# Design review: a nanobody against a HicB family antitoxin

The starting design was a 119-residue nanobody set against the strands and loops of its target, a bacterial HicB family antitoxin from a type II toxin-antitoxin system. All structures and binding outcomes here were computed, and none has experimental backing.

Target: MKYEKFLVVIEKGPKNFCAYSPDLPGVFTTGKTREETERNMLEALQLHVDGMKADGDKIPRPESSALTMMVEVPTKTEAKKRLEKDKVKPNSWPKLSSRALTSR

Starting design: QVQLQESGGGLVQAGGSLRLSCAASGIAFIGSDVAWYRQTPGKQRERIAIIHRNGRISYVDSVKGRFTISRDDAKNTMYLQMNSLIPEDTAVYYCNLFGLYDEWWQLFWGRGTQVTVSS

The predicted pose of the binder on its target:
Amino acid sequence: MKYEKFLVVIEKGPKNFCAYSPDLPGVFTTGKTREETERNMLEALQLHVDGMKADGDKIPRPESSALTMMVEVPTKTEAKKRLEKDKVKPNSWPKLSSRALTSR
Amino acid sequence: QVQLQESGGGLVQAGGSLRLSCAASGIAFIGSDVAWYRQTPGKQRERIAIIHRNGRISYVDSVKGRFTISRDDAKNTMYLQMNSLIPEDTAVYYCNLFGLYDEWWQLFWGRGTQVTVSS
Repeated sequence: MKYEKFLVVIEKGPKNFCAYSPDLPGVFTTGKTREETERNMLEALQLHVDGMKADGDKIPRPESSALTMMVEVPTKTEAKKRLEKDKVKPNSWPKLSSRALTSR
Repeated sequence: QVQLQESGGGLVQAGGSLRLSCAASGIAFIGSDVAWYRQTPGKQRERIAIIHRNGRISYVDSVKGRFTISRDDAKNTMYLQMNSLIPEDTAVYYCNLFGLYDEWWQLFWGRGTQVTVSS
């Protein structure tokens, strides 16, 4: 039995939750609780994959990942101080010209 | 009340192009997921293109490189540019919106517009 992992994003709204997958665009569900939404999303994903297989479509390869990061939220004054401190780029960071030139 | 209205469908020769439009009232496209679906008689609706609320765009393989989805948030209108059309593209095309309305995540559909591609 083969399994595929799909990233699922759950978002809370004011009165309910929704879920979707970056790996399988077009599958949406909702629920009143996070747990209900998770169950509904699994069912929706399974139905969608079953339909794709019945139609002879290829199942998209899951390529998404997620993480959370802590980012400091400075005051306006702190942010300005940091930007002045960072005006000179480190020699080991020549990215601006390379990145701009390669994004055509 | 939310309304989605498609336009721009019609009859076109194979190899030709059409541009579909979907205008929304009662809800903004900004902050919502918006998509185009199509349906042929006797088959399930197929999502063919989507713009996620974060701006990410995705297409099904059968339309990649031929169709382009876009939106104009100032006009609250979504578009589907369809190039290199083939008879297999013949379908009713639906506008779809998924978003917050009255504090609920909800799904809305347009009435559809017919596209017919002749050989």

Numbering is sequential along each chain, not by an antibody scheme. In the binder's CDR3, Phe98 lay against target Cys18, Phe28 and Thr30, while Leu100, Glu103, Trp104 and Trp105 gathered around the target's Gly13 to Asn16 loop. Binder Asp33, Arg47, Ile50 and Ser58 covered target Pro25, Gly26 and Phe28, and Arg53 in CDR2 formed a salt bridge with target Glu11.

Each step applied several swaps to the incumbent, the best binder so far, so no swap was tested alone.

## Step 1

When aspartate 33 to tryptophan, serine 58 to arginine and glutamate 103 to glycine were introduced, predicted binding improved greatly, and the variant became the incumbent.

Asp33 had touched only target Phe28. Trp33 also reached target Tyr20 and hydrogen-bonded to the backbone of target Pro25, and its large ring plausibly suited this aromatic patch better than a carboxylate. Arg58 kept serine's contact with that proline. Gly103 gave up glutamate's packing and its salt bridge to target Lys15 but preserved the hydrogen bond between their backbones. Binder His52 and Arg53 gained hydrogen bonds to target Ser21 and Tyr20, respectively.

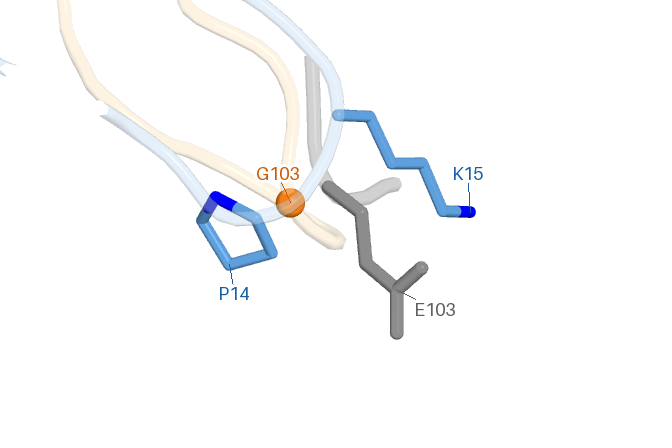
Glutamate 103 to glycine beside target Pro14 and Lys15, with the old side chain gray, the new residue orange and target residues blue. Only one of the repeated predictions is pictured each time, with dashes for its possible hydrogen bonds; the text goes by what most predictions agree on, which may be fewer bonds.

## Step 2

With histidine 52 to glutamine and phenylalanine 98 to tyrosine, we saw looser predicted binding.

His52 had touched target Tyr20, Pro22 and Pro25 and bonded to the Ser21 backbone; glutamine kept only the Pro25 contact. Tyr98 retained phenylalanine's packing and added a hydrogen bond to the backbone of target Thr29, apparently too little to offset the losses.

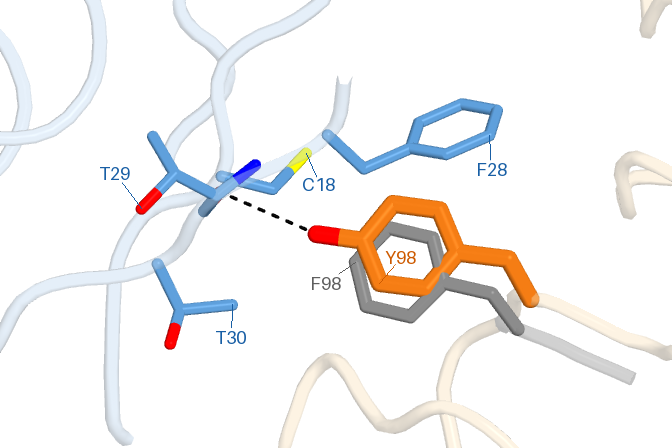
Phenylalanine 98 to tyrosine beside target Cys18, Phe28, Thr29 and Thr30.

## Step 3

Isoleucine 50 to lysine, isoleucine 57 to threonine and arginine 58 to glutamate produced much looser predicted binding than the incumbent's.

Ile50 and Arg58 had both rested against target Pro25, while Ile57 had no stable contact. The variant could not be placed reliably, so its contacts offered no explanation.

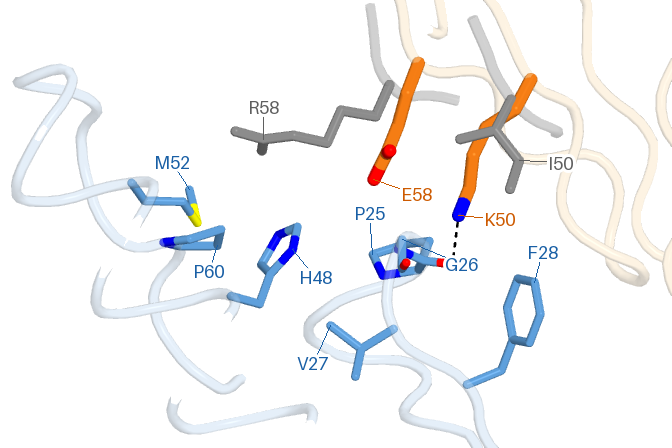
Isoleucine 50 to lysine and arginine 58 to glutamate, with target residues including Pro25, Gly26 and Phe28.

## Step 4

The variant carrying leucine 100 to glutamine and tryptophan 105 to leucine was predicted to bind far less tightly than the incumbent.

Leu100 had met target Pro14, and Trp105 had spanned target Asn16, Phe17 and Cys18. The new pose was uncertain, but reduced nonpolar coverage of this loop and strand was a plausible cause.

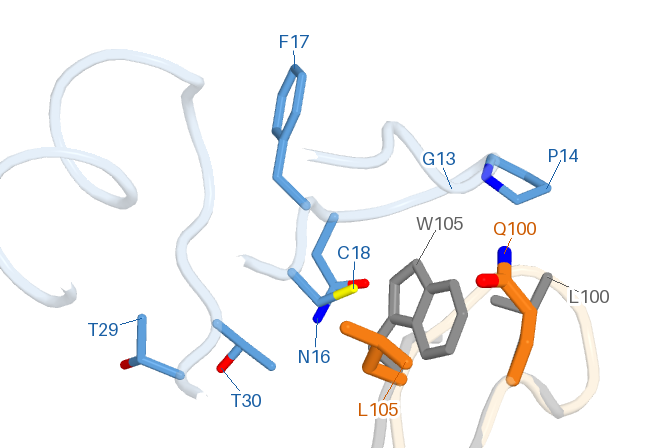
Tryptophan 105 to leucine and leucine 100 to glutamine, laid onto the earlier pose near target Pro14, Asn16, Phe17 and Cys18.

## Step 5

When histidine 52 to tyrosine, phenylalanine 98 to leucine and glycine 103 to leucine entered the incumbent, modelled binding weakened sharply.

The binder shifted. Tyr52 lost target Pro22 and Pro25, and the smaller Leu98 no longer reached target Thr30. Leu103 added contact with target Pro14 and Lys15, but despite this and other gains, binder Trp33, Arg47 and Arg53 lost hydrogen bonds.

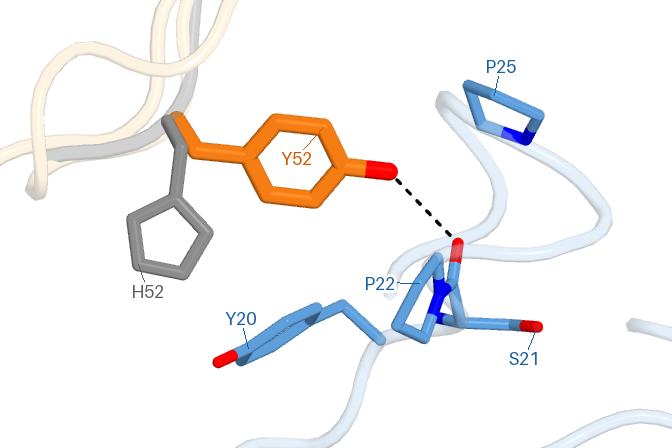
Histidine 52 to tyrosine near target Tyr20, Ser21, Pro22 and Pro25, with the old binder laid onto the new pose.

## Step 6

On introducing arginine 53 to isoleucine and leucine 107 to arginine, we saw much looser computed binding.

Ile53 made no lasting contact, forfeiting arginine's salt bridge to target Glu11 and hydrogen bond to target Tyr20. Arg107 still touched target Phe28, as leucine had, leaving the lost polar pairing as the likelier cause.

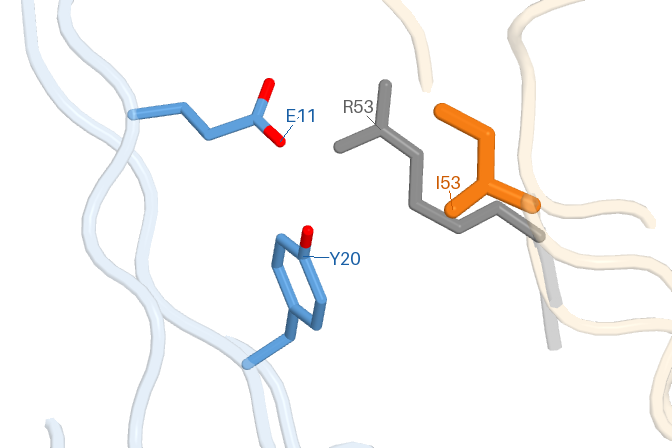
Arginine 53 to isoleucine beside target Glu11 and Tyr20.

## Step 7

Asparagine 54 to threonine and isoleucine 57 to proline produced looser predicted binding than the incumbent's.

Thr54 lost asparagine's hydrogen bond to the backbone of target Pro22. Position 57 stayed clear of the target, but proline may have disturbed CDR2, since binder His52 also let go of target Tyr20 and Ser21.

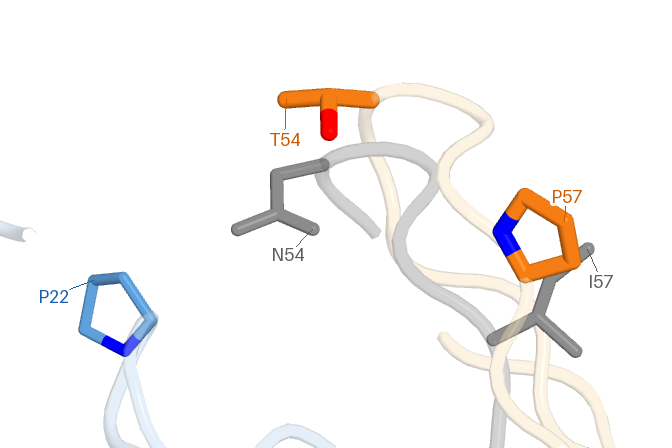
Asparagine 54 to threonine and isoleucine 57 to proline, with target Pro22.

## Step 8

The complex with isoleucine 50 to valine, arginine 56 to lysine and glycine 103 to arginine was modelled as far weaker than the incumbent's.

The shorter Val50 lost target Gly26, while Lys56 preserved arginine's bonds to target Pro22 and Asp23. Arg103 brought a positive charge close to target Lys15, probably an unfavorable pairing, and binder Leu100 and Asp102 lost contacts with that loop.

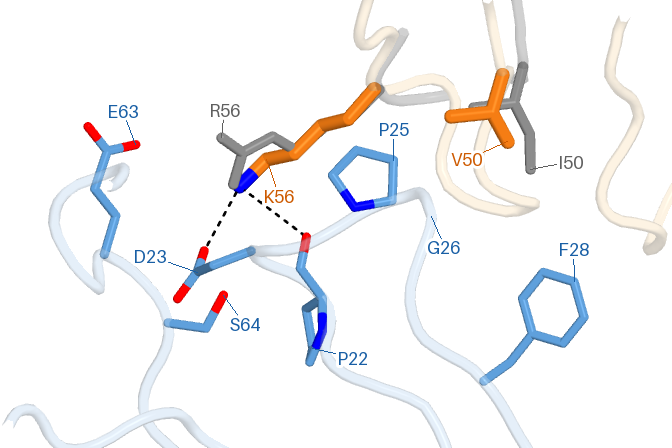
Arginine 56 to lysine and isoleucine 50 to valine, with target residues including Pro22, Asp23, Pro25 and Gly26.

## Step 9

When tryptophan 33 to aspartate and arginine 53 to tyrosine were introduced, predicted binding fell steeply.

No dependable pose emerged. The swaps removed both the ring covering target Tyr20 and Phe28 and the charge paired with target Glu11, and either loss could have mattered.

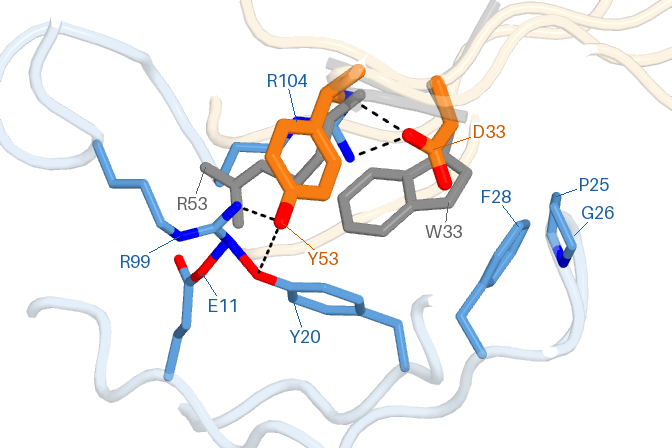
Arginine 53 to tyrosine and tryptophan 33 to aspartate, with target residues including Glu11, Tyr20 and Phe28.

## Step 10

With isoleucine 50 to aspartate and leucine 100 to methionine, we saw tighter predicted binding, and both swaps were carried forward.

Asp50 kept target Pro25 but lost Gly26, and Met100 took over leucine's contact with target Pro14. Binder Arg58 gained a hydrogen bond to the backbone of target Pro22, while binder Trp33 and Arg47 lost hydrogen bonds. This exchange did not clearly explain the gain.

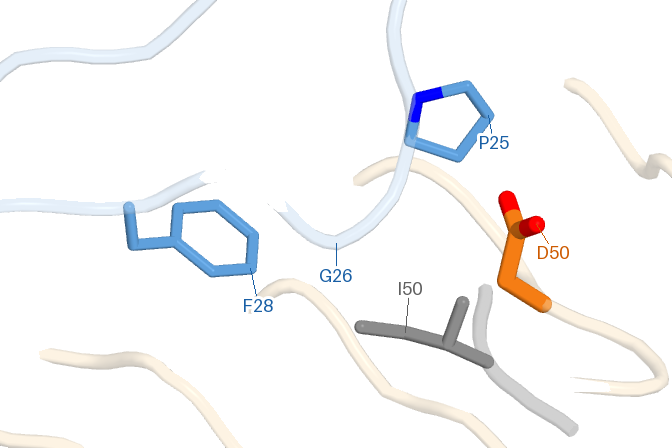
Isoleucine 50 to aspartate beside target Pro25, Gly26 and Phe28.

## Step 11

Phenylalanine 98 to lysine, glycine 103 to histidine and tryptophan 105 to glutamine produced far looser computed binding than the new incumbent's.

The variant's placement was unresolved. Both aromatic side chains around target Cys18 had become flexible, polar ones, presumably poor substitutes against that strand.

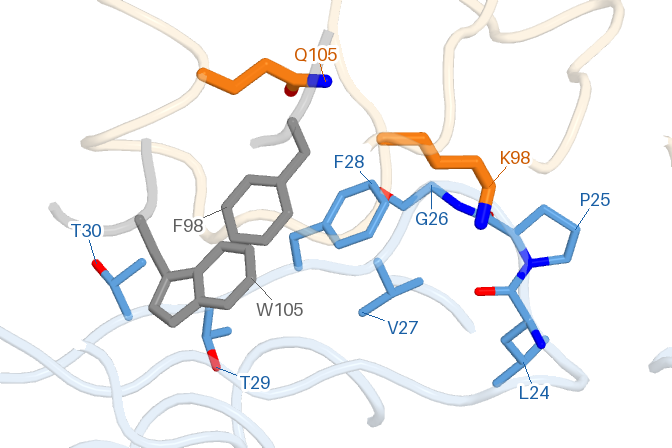
Tryptophan 105 to glutamine and phenylalanine 98 to lysine, laid onto the earlier pose, with target Leu24 through Thr30.

## Step 12

The variant with phenylalanine 98 to isoleucine and glycine 103 to serine was predicted to bind much less tightly than the incumbent.

It had no trustworthy pose. Branched isoleucine may have failed to span target Cys18, Phe28 and Thr30 as the flat ring had, or serine may have disfavored the backbone shape that paired with target Lys15.

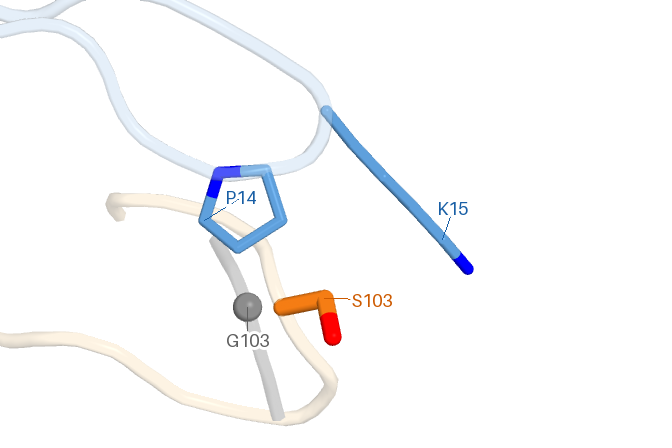
Glycine 103 to serine with target Pro14 and Lys15.

## Step 13

When arginine 53 to valine and phenylalanine 98 to tryptophan were introduced, modelled binding was greatly weakened.

Valine could not replace the salt bridge to target Glu11, and tryptophan may have been too bulky for phenylalanine's site. Without a reliable pose, both explanations remained conjecture.

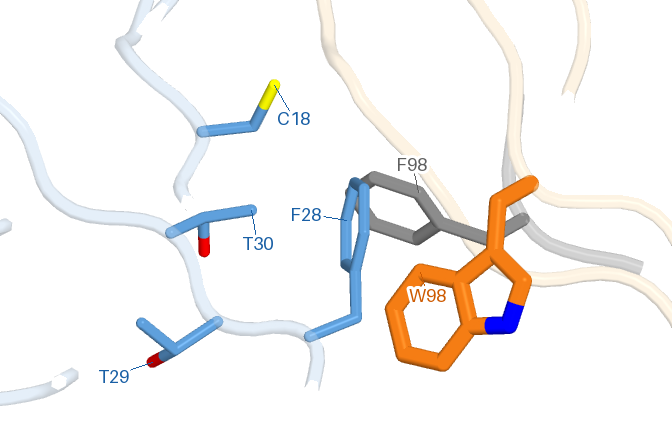
Phenylalanine 98 to tryptophan with target Cys18, Phe28, Thr29 and Thr30.

## Step 14

After tryptophan 33 to methionine and tryptophan 105 to glutamine, we saw far looser predicted binding.

The rings had covered separate target patches, Tyr20 with Phe28 and Asn16 through Cys18. Slimmer side chains probably covered less, although the new arrangement was too uncertain to inspect.

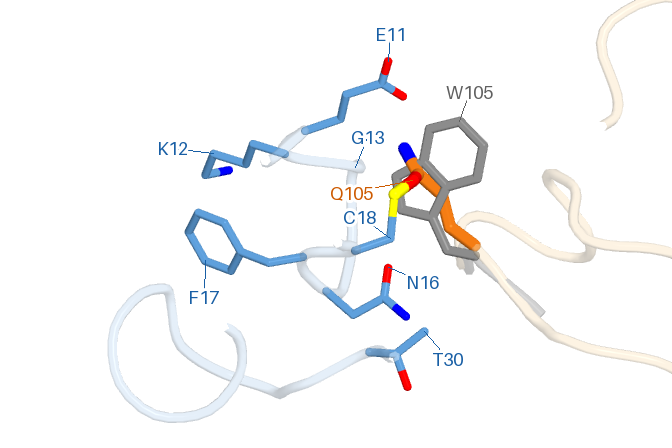
Tryptophan 105 to glutamine, with target residues including Asn16, Phe17 and Cys18.

## Step 15

Phenylalanine 98 to lysine and glycine 103 to leucine produced much looser modelled binding than the incumbent's.

Lys98 kept target Phe28 but lost Cys18 and Thr30, suggesting that a charged chain filled this site poorly. Leu103 added packing against target Pro14 and Lys15, yet binder Asp102 lost its salt bridge and backbone hydrogen bond to that lysine.

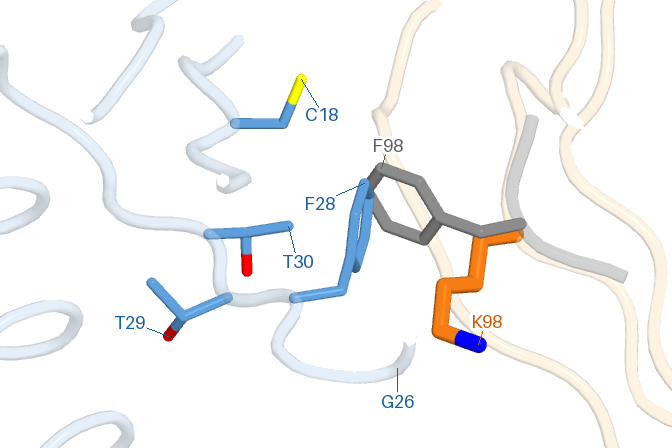
Phenylalanine 98 to lysine, with target residues including Cys18, Phe28 and Thr30.

## Step 16

The variant with histidine 52 to arginine and leucine 107 to methionine was predicted to bind more tightly than the incumbent, and replaced it.

Leu107 had only grazed target Phe28, whereas Met107 settled against it, perhaps because flexible, sulfur-bearing methionine suits an aromatic face. Position 52 traded a by now faint contact with target Tyr20 for faint ones with target Pro22 and Pro25. Binder Arg47 regained contact with target Gly26.

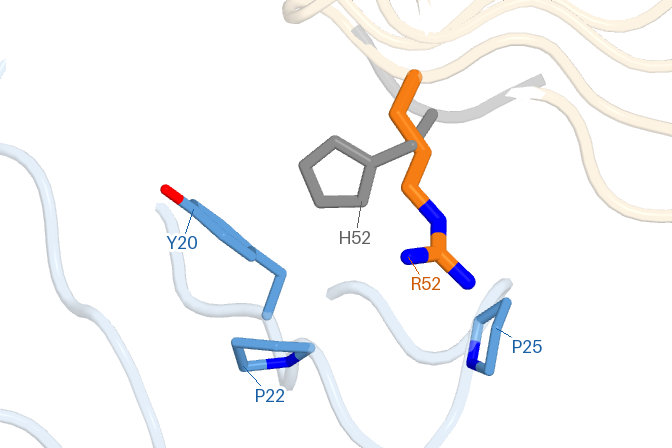
Histidine 52 to arginine near target Tyr20, Pro22 and Pro25.

## Step 17

When arginine 53 to tyrosine and glycine 103 to asparagine entered this incumbent, predicted binding dropped sharply.

Tyr53 lost the salt bridge to target Glu11 and merely brushed target Tyr20. Asn103 touched target Pro14 and Lys15, but binder Asp102 again lost its bonds to the lysine, hinting that a side chain at 103 could displace its neighbor.

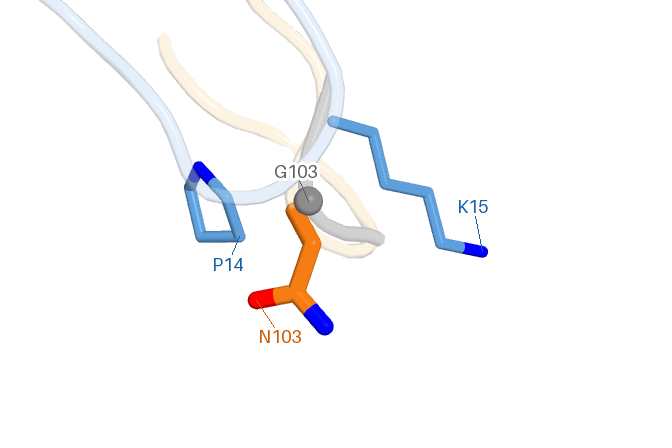
Glycine 103 to asparagine beside target Pro14 and Lys15.

## Step 18

With aspartate 50 to tyrosine and arginine 52 to serine, we saw looser computed binding.

Tyr50 covered target Pro25, Gly26 and Phe28, where aspartate had only skimmed the proline. However, Ser52 fell out of contact and binder Arg53 lost its hydrogen bond to target Tyr20, which may have outweighed the added packing.

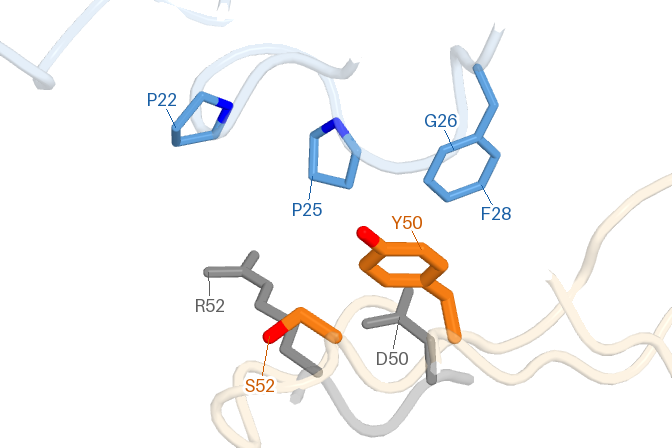
Aspartate 50 to tyrosine and arginine 52 to serine near target Pro22, Pro25, Gly26 and Phe28.

## Step 19

Tryptophan 33 to valine and tryptophan 105 to tyrosine produced far looser predicted binding than the incumbent's.

Tyr105 kept tryptophan's contacts and added target Gly13 and a hydrogen bond to target Glu11. Val33 lost target Tyr20 and scarcely reached Phe28, while binder Arg53 lost its bond to that tyrosine. The uncovered aromatic patch was the more apparent cause.

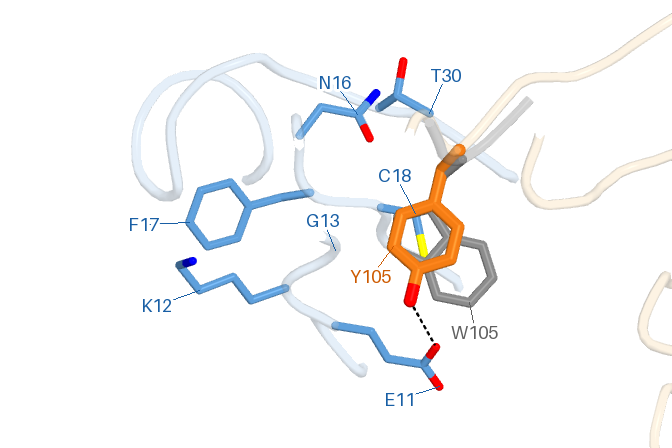
Tryptophan 105 to tyrosine, with target residues including Glu11, Gly13, Asn16, Phe17 and Cys18.

## The resulting design

The best design came from step 16 and was predicted to bind far better than the start, with a confidently modelled interface. It carried Trp33, Arg58 and Gly103 from step 1, Asp50 and Met100 from step 10, and Arg52 and Met107 from step 16.

Final design: QVQLQESGGGLVQAGGSLRLSCAASGIAFIGSWVAWYRQTPGKQRERIADIRRNGRIRYVDSVKGRFTISRDDAKNTMYLQMNSLIPEDTAVYYCNLFGMYDGWWQMFWGRGTQVTVSS

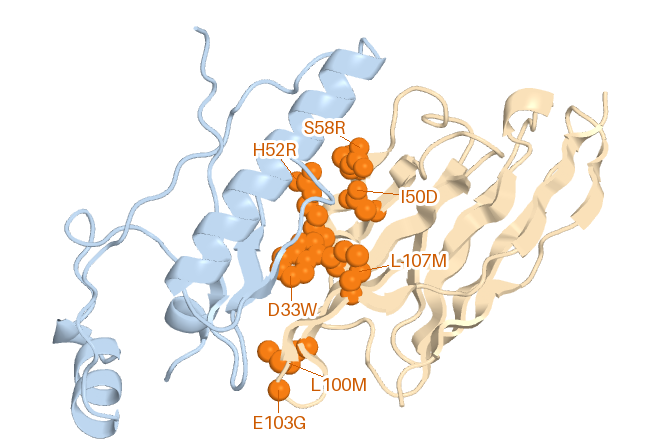
The whole final complex, with the target pale blue, the binder pale orange and side chains that differ from the start as orange spheres.

## What this target wants

Because swaps came in groups, each preference is an inference. The predictions favored broad aromatic coverage: binder Trp33 over target Tyr20 and Phe28, binder Phe98 across target Cys18, Phe28 and Thr30, and binder Trp105 along target Asn16 to Cys18. Flexible nonpolar side chains at binder positions 100 and 107 suited target Pro14 and Phe28.

They also favored two polar anchors, binder Arg53 against target Glu11 and Tyr20, and binder Asp102 against target Lys15, with Gly103 pairing backbones alongside. Binder positions 50 and 52 accepted some changes and ended with little direct contact.

The predictions argued against shrinking binder Trp33, replacing Phe98, removing the charge at 53 or adding a side chain at 103, particularly a positive one beside target Lys15. Extra contacts elsewhere did not rescue any variant that made those changes.